# Editing a minibinder against a 4Fe-4S ferredoxin

The target is a 4Fe-4S ferredoxin from an unclassified Flavobacterium.

Target sequence: MNYTSFNKNEEFFVDMQRCIGCKACEMACAECETNGQETLIHVNYVDRASTIQTTVQVCMHCDDPVCANVCPADAISKDENGIVHTANTERCIGCSNCVMACPFGVPKKEESYDLMMKCTMCYDRTSIGKKPMCATVCPSGALFFGSRAEIEEMRPNSTPVNTFIFGKEIVNTKVNIMMPKGSTELKIY

Starting binder: QKYLNKEYVRETVKNIESLSEPYAEKIKEYSKFDLDKPSEIIKLMRKLRRIQFHIIILKALLQ

The two are predicted to dock like this:
């Protein structure tokens, strides 16, 4: 199975075990993407009673994006580099089909205008060879933008996972989650 | 489809309850959603999908 890259060989990797929970990525994303109003990446404190381990929520940039497929206004597109763009504000009618359809629960409605928004892999930056702002500001390397060969050499004890199984549905993504086990897929249910 | 969303919500709640007792308690807060209102189903589905995904990720990271 071939993994597509965003710009040539570049992919995005979320290495949650490196996350220190500082939320710098949230602040940087909000400043870059929404003038400080909304972050499109979230650090979750899932079970603080049992563990300090965090998780990270961000658009997974699916190979076959259901959010685009269910959009009646064709407001959501996937480009040739595999970026699934957020809703075009001139086309979006606020119907929430994409919110309902995403198996990861990523798309949200912007509170002021009731329009869909989600991560667009910082297209203005990544299209000219710069890193997403969240990866740029991450102090621990939990958010990595680069080649698969590069991160596999740097982090040989973890495996990039970009296949997620939701019941009978198989979802392949351009965003990888680094897992400590060797499986290249993760069954969610 | 609308009936699928209700059924999906109920199945997702059951799955979360079986995965983690702390989230079973948090899921009780979500019983206040009116499943006969599409806007509330959509909000709840998004929240439940996020919770389910991140519990499974957390368990996989910690095993």
């Amino acid at each position: 199975m071939n993994y597509t890259s965003f710009n040539k060989n570049e992919e995005f990797f979320v290495d949650m075990q490196r996350c220190i929970g500082c939320k710098a990525c949230e602040m940087a994303c909000a400043e870059c993407e929404t003038n400080g109003q909304e972050t499109l990446i979230h650090v979750n404190y899932v079970d603080r009673a049992s563990t300090i381990q965090t998780t990270v929520q961000v658009c997974m940039h699916c190979d076959d994006p259901v959010c685009a497929n269910v959009c009646p206004a064709d407001a959501i597109s996937k480009d040739e580099n595999g970026i699934v763009h957020t809703a075009n504000t001139e086309r979006c009618i606020g119907c929430s089909n994409c919110v309902m359809a995403c198996p990861f629960g990523v798309p949200k409605k912007e509170e002021s205008y009731d329009l869909m928004m989600k991560c667009t892999m910082c297209y203005d930056r990544t299209s000219i060879g710069k890193k997403p702002m969240c990866a740029t500001v991450c102090p621990s390397g939990a958010l990595f933008f680069g080649s698969r060969a590069e991160i596999e050499e740097m982090r040989p004890n973890s495996t990039p996972v970009n296949t997620f199984i939701f019941g009978k549905e198989i979802v392949n993504t351009k965003v990888n989650i680094m897992m400590p086990k060797g499986s290249t897929e993760l069954k969610i249910y | 489809q609308k009936y699928l969303n209700k059924e999906y919500v109920r199945e997702t709640v059951k799955n979360i309850e079986s995965l983690s007792e702390p989230y079973a308690e948090k899921i009780k807060e979500y019983s206040k959603f009116d499943l006969d209102k599409p806007s509330e189903i959509i909000k709840l589905m998004r929240k439940l999908r996020r919770i389910q995904f991140h519990i499974i990720i957390l368990k996989a990271l910690l095993q």

All structures and changes in binding described here are computed by a model, not measured.

## 1. Phe53→Glu + Ile55→Gly

In the binder's third helix, Phe53 rests against the target's Phe104, Phe164, Ile177 and Ile188, while Ile55 makes no lasting contact. The mutant ranks far below the starting design. Glu53 reaches only the target's Gln57, and the binder shifts position. A carboxylate probably suits this hydrophobic patch poorly, but glycine may also weaken the helix.

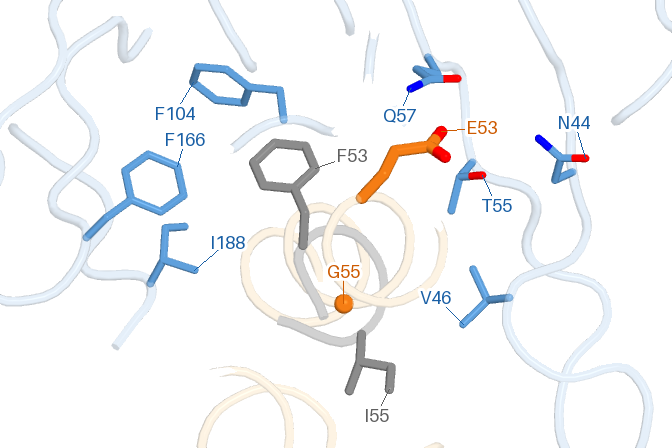
Phe53→Glu + Ile55→Gly near the target's Gln57, Phe104 and Ile188, with old side chains gray, new ones orange and target residues blue. Each close-up shows one of several predicted models, with close polar atoms joined by dashes; the text counts only contacts that most of the models share.

## 2. Phe53→Trp + Ala60→Asp

Binder Phe53 changes again, along with Ala60, which grazes the target's Met179, Pro180 and Leu186. This is a much poorer predicted binder. The model cannot place it with confidence, so its contacts are unknown. Tryptophan may be too bulky, or aspartate unwelcome beside nonpolar residues.

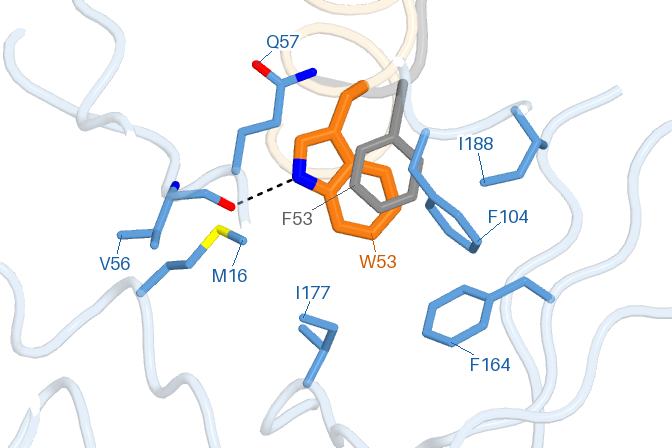
Phe53→Trp with the target's Phe104, Phe164, Ile177 and Ile188.

## 3. Gln1→Asn

The binder's first residue has no stable partner on the target. The ranking hardly moves. Asn1 brushes the target's Met100, which binder Met45 stops touching. A conservative edit at a chain end plausibly disturbs little.

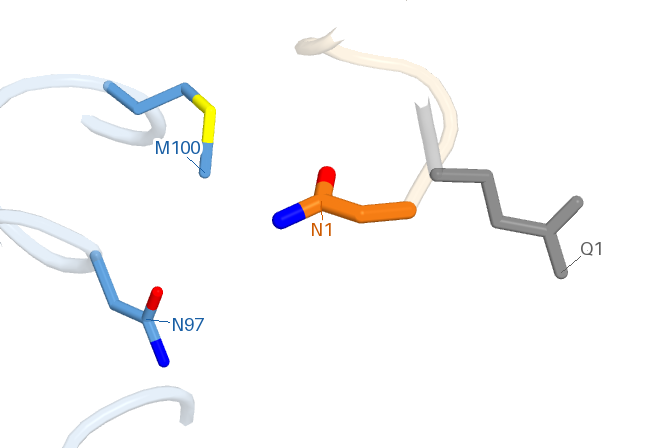
Gln1→Asn beside the target's Asn97 and Met100.

## 4. Arg46→Ile

Arg46, in the binder's third helix, lies against the target's Val99, Gly105 and Lys108 and hydrogen-bonds to the backbone of Gly105, Val106 and Pro107. By the model, the mutant is far less likely to bind. Ile46 touches only Val99. Its hydrocarbon side chain cannot hydrogen-bond to the target loop, which probably explains the drop.

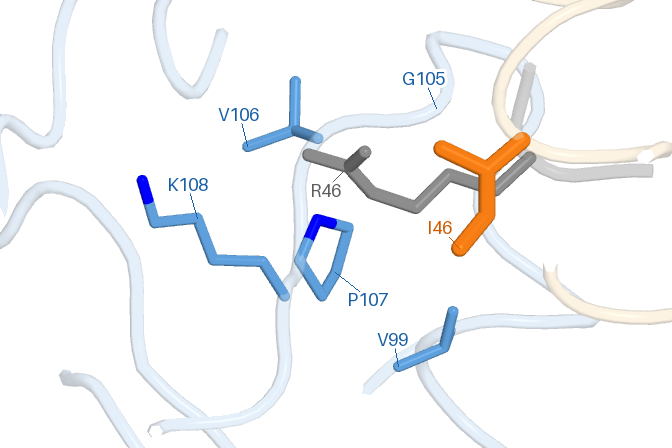
Arg46→Ile with the target's Val99 and Gly105 through Lys108.

## 5. Arg46→Gln

The same loop-binding arginine becomes a neutral amide. This mutant ranks about level with the start. Gln46 keeps hydrogen bonds to the target backbone at Gly105 and Pro107, and binder Arg50 adds one to Gly105. The positive charge at position 46 appears dispensable.

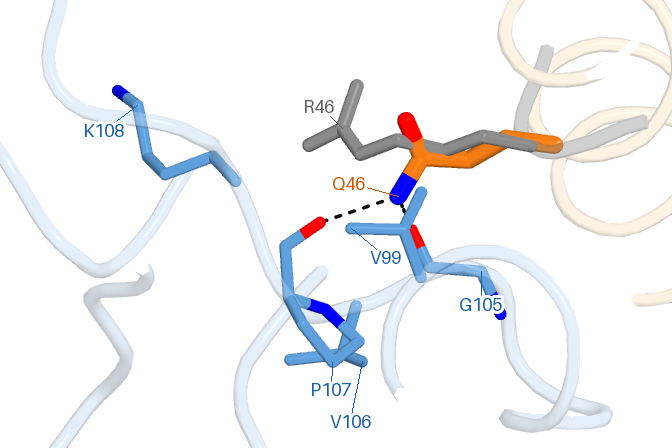
Arg46→Gln with the target's Gly105, Val106 and Pro107.

## 6. Arg46→Asn

A shorter amide now replaces the binder's arginine at that loop. Predicted binding is essentially unchanged. Asn46 touches the target's Val99 and bonds to the backbone of Gly105 and Pro107, with binder Arg50 again joining in. Together, the substitutions at position 46 suggest that hydrogen bonding matters more than length or charge.

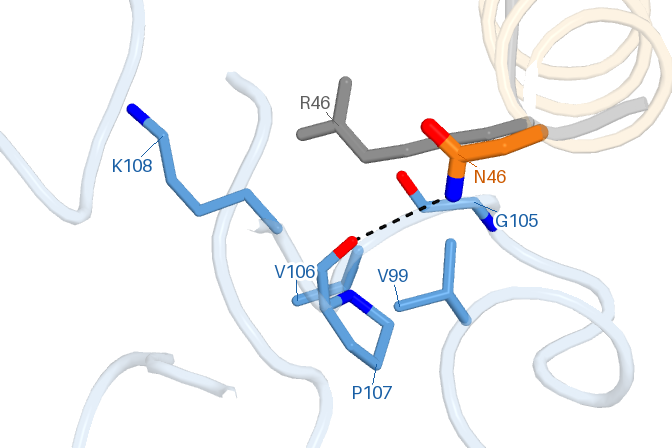
Arg46→Asn with the target's Val99, Gly105 and Pro107.

## 7. Gln63→Glu

The binder's last residue, Gln63, only skims the target's Lys181. The mutant ranks much like the starting design, which remains the best design so far. Glu63 lightly touches Pro180 and Lys181. The opposite charges are probably too exposed and loosely paired to add much.

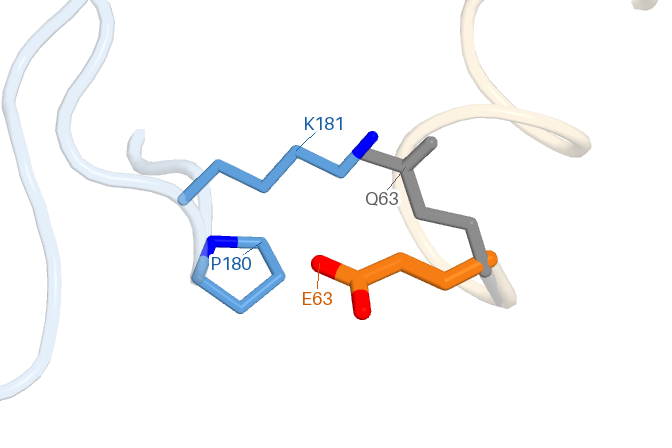
Gln63→Glu near the target's Pro180 and Lys181.

## 8. Ile56→Ala

Ile56, in the binder's third helix, leans on the target's Leu186 and Ile188. The model finds the mutant about as likely to bind. Ala56 keeps Ile188 but loses Leu186, suggesting that bulk here is optional.

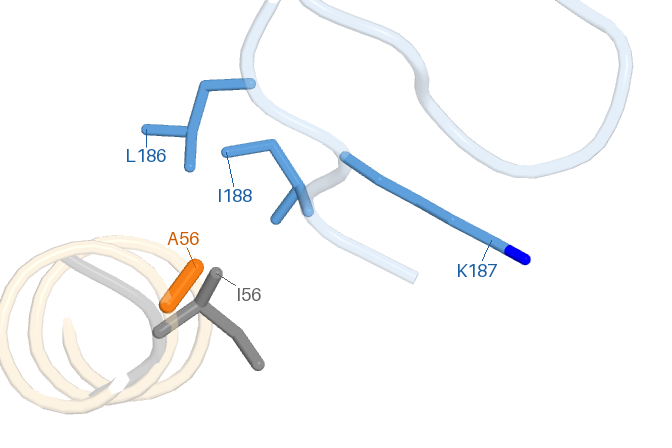
Ile56→Ala with the target's Leu186 and Ile188.

## 9. Tyr8→Phe

Tyr8, in the binder's first helix, makes a glancing contact with the target's terminal Tyr189. The mutant is a better predicted binder and becomes the best design so far. Phe8 settles against Tyr189, and binder Tyr3 picks up the target's Val70. Removing the hydroxyl may let the aromatic rings approach without burying a polar group.

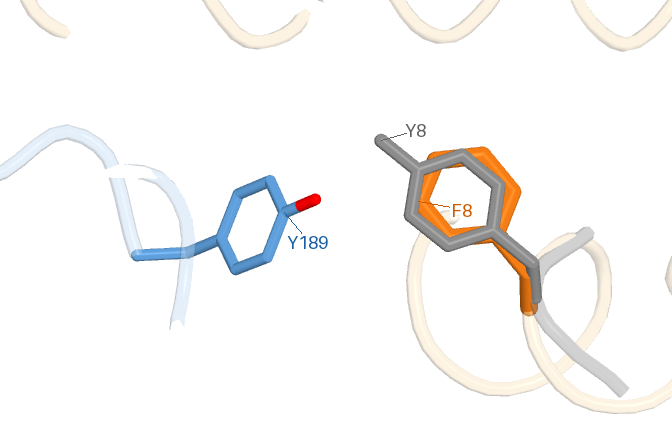
Tyr8→Phe beside the target's Tyr189.

## 10. Tyr23→Leu + Gln52→Leu

Tyr23, in the binder's second helix, touches the target's Val46 and hydrogen-bonds to its backbone. Binder Gln52, in the third helix, lies against the target's Tyr189. The mutant ranks higher, and both edits are carried forward with Phe8.

Leu52 contacts the target's Ile188 and Tyr189, while Leu23 only brushes Val46 and Asp47. Binder Ser20 and Arg50 gain hydrogen bonds to the target's Asp47 and Asn44, respectively, and binder Pro22 meets the target's Ala49. The binder's Tyr3 and Leu4 lose contacts. Better hydrophobic cover at position 52 or the adjustment around position 23 could each explain the gain.

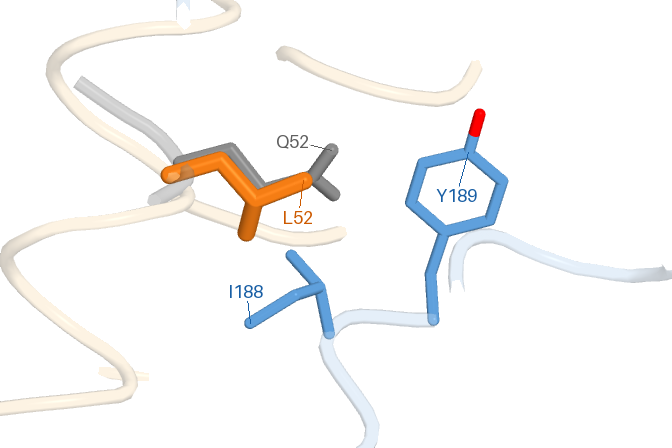
Gln52→Leu with the target's Ile188 and Tyr189.

## 11. Pro22→Val + Ile42→Thr

Binder Pro22 touches the target's Ala49, and Ile42, in the third helix, covers the target's Ser96, Val99 and Met100. The pair ranks lower than the best design so far. Val22 only grazes Asp47 and Ala49, and Thr42 loses Ser96. Either the loss of proline's rigidity or the smaller, more polar residue at 42 may be responsible.

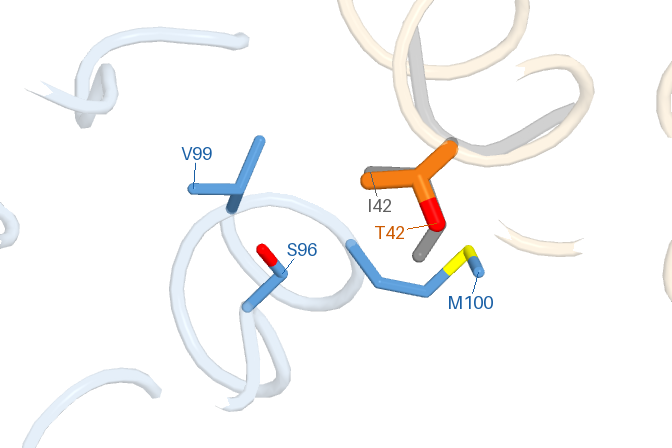
Ile42→Thr with the target's Ser96, Val99 and Met100.

## 12. Leu4→Met + Met45→Leu

Leu4, in the binder's first helix, has no regular target contact, while Met45, in the third, rests on the target's Met100. The result is a far poorer predicted binder. Met4 stays clear of the target, and Leu45 scarcely reaches Met100. Branched leucine may fit less well than flexible methionine, but earlier mutants lost this contact without penalty, so it does not explain so large a fall.

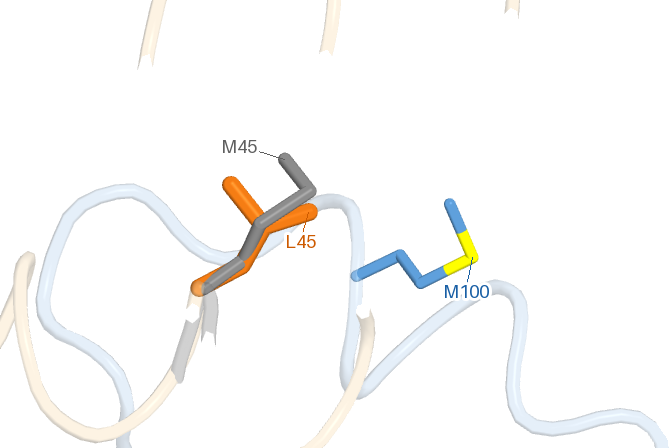
Met45→Leu beside the target's Met100.

## 13. Ile42→Glu + Leu62→Asn

Binder Ile42 sits over the target's Ser96, Val99 and Met100, and Leu62, near the binder's end, touches the target's Thr51. The model judges this mutant less likely to bind. Glu42 keeps its neighbours and hydrogen-bonds to Ser96, but Asn62 leaves the target, and binder His54 loses its bond to the target's Thr55. Both edits make a hydrophobic contact residue polar, and either could carry a cost.

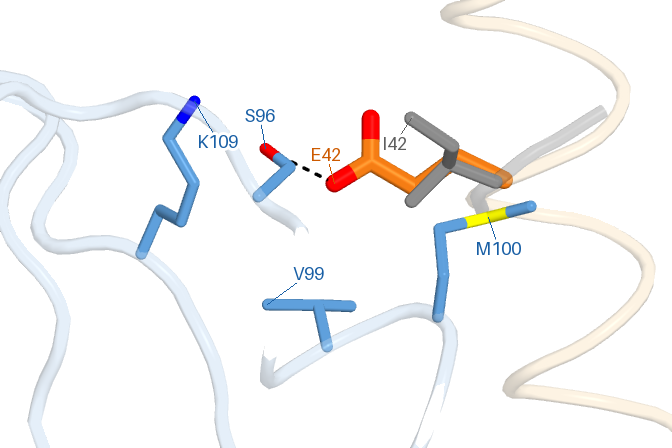
Ile42→Glu with the target's Ser96, Val99, Met100 and Lys109.

## 14. Ile42→Glu

Here the binder's isoleucine over that same patch is replaced alone. The mutant ranks far lower. Glu42 again bonds to the target's Ser96, while binder Ser20 and Pro22 lose the target's Asp47 and Ala49. The new bond probably cannot repay the cost of placing a charge against Val99 and Met100. The contacts leave unclear why the drop is milder alongside Leu62→Asn.

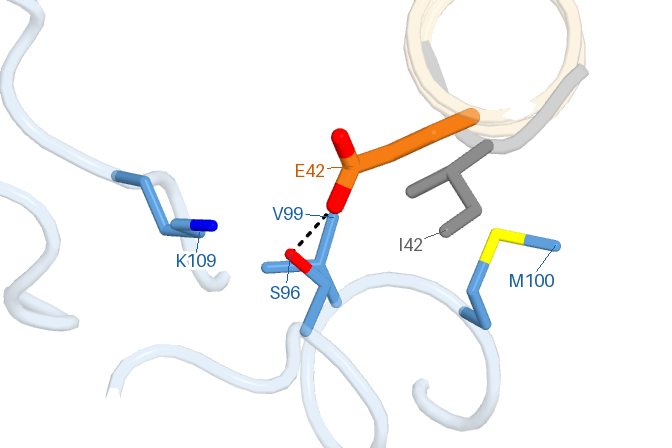
Ile42→Glu among the target's Ser96, Val99 and Met100.

## 15. Leu52→Tyr

Binder Leu52 lies against the target's Ile188 and Tyr189. With tyrosine, the design is much less likely to bind, by the model. Tyr52 keeps only Tyr189, and binder Phe8 loses its contact with that residue. The larger ring probably crowds a corner that leucine and Phe8 can share.

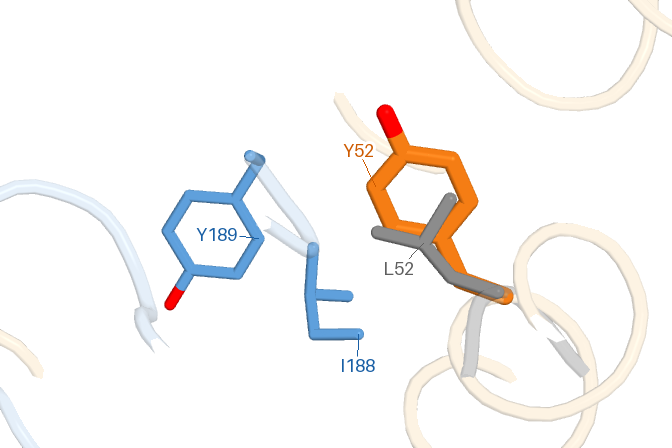
Leu52→Tyr with the target's Ile188 and Tyr189.

## 16. Ile55→Leu + Leu61→Ala

In the binder's third helix, Ile55 now touches the target's Asp47, and Leu61 touches the target's Gln17 and Met179. This mutant is a poorer predicted binder. Leu55 adds the target's Val46, while Ala61 meets Met16 and bonds through its backbone to Gln17, but misses Met179. Binder Leu52 also loses the target's Tyr189. Reduced hydrophobic bulk at 61 is a plausible cause, though neither edit is tested alone.

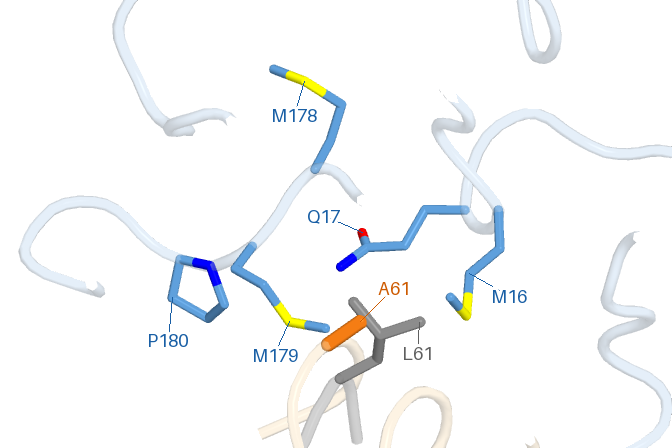
Leu61→Ala with the target's Met16, Gln17 and Met179.

## 17. Leu4→Met + Asn15→Lys

In the binder's first helix, Leu4 stays away from the target, while Asn15 skims the target's Ile188 and Tyr189. The mutant roughly ties with the best design so far and is not kept. Met4 finds no partner, and Lys15 just brushes Ile188. Met4 is tolerated here, which points toward Met45→Leu as the problem in mutant 12 without proving it.

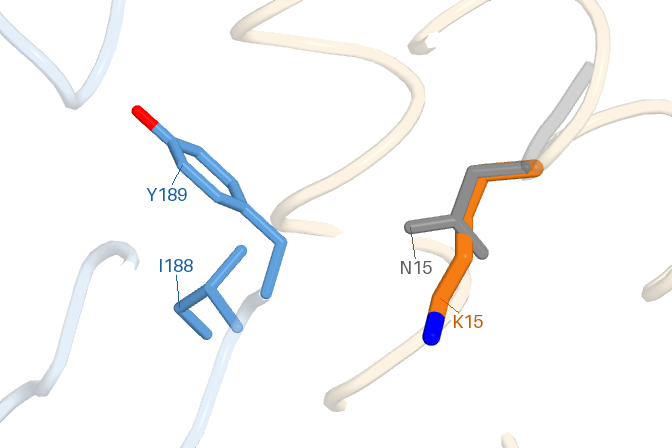
Asn15→Lys near the target's Ile188 and Tyr189.

## 18. Pro38→Lys

Pro38, early in the binder's third helix, has no persistent target contact. The ranking falls sharply. Lys38 makes no such contact either, yet binder Ser20, Pro22 and Arg50 lose the target's Asp47, Ala49 and Asn44, with Pro22 and Arg50 finding other partners. The contacts offer no direct explanation, but proline may help start the helix and hold it in position.

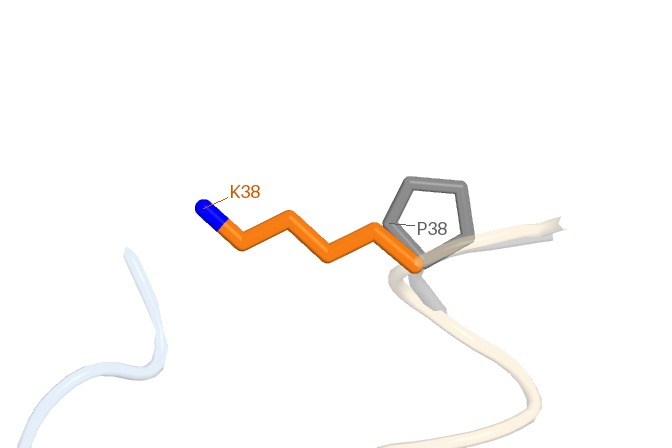
Pro38→Lys, with no target residue close enough to be drawn.

## What the predictions favor

The best design overall is mutant 10, which carries Tyr8→Phe + Tyr23→Leu + Gln52→Leu. It is a far better predicted binder than the start, and the model is confident in its interface.

Final binder: QKYLNKEFVRETVKNIESLSEPLAEKIKEYSKFDLDKPSEIIKLMRKLRRILFHIIILKALLQ

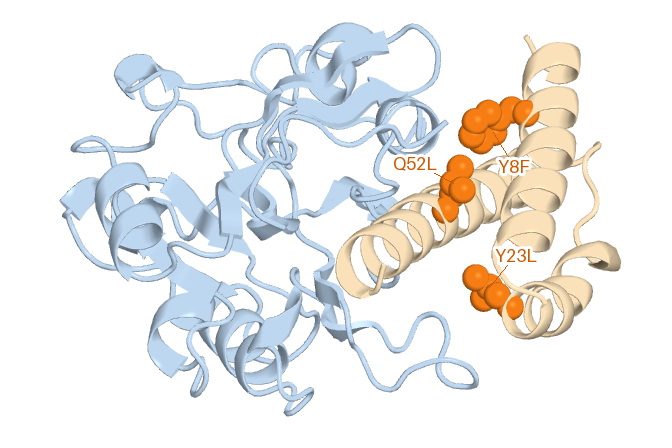
The final complex, with the target pale blue, the binder pale orange and the side chains changed from the start as orange spheres.

The binder's third helix carries most of the modelled interface. The predictions favor hydrophobic Ile42 over the target's Val99 and Met100, and a hydrogen-bonding side chain at binder position 46 (Arg, Gln or Asn) for the target loop around Gly105. At the target's Ile188 and Tyr189, they favor Leu52 together with Phe8.

Binder Phe53, against the target's Phe104, Phe164 and Ile188, looks worth keeping, as do binder Met45 and Leu61, although all were changed only in paired edits. Binder Arg49, Arg50 and His54 supply hydrogen bonds but were never varied. Positions 1, 15, 56 and 63 tolerate the substitutions tried.

The predictions argue against glutamate at binder position 42, a purely nonpolar residue such as isoleucine at 46, and a bulky tyrosine at 52. They also favor leaving Pro38 in place, even though it lies outside the interface.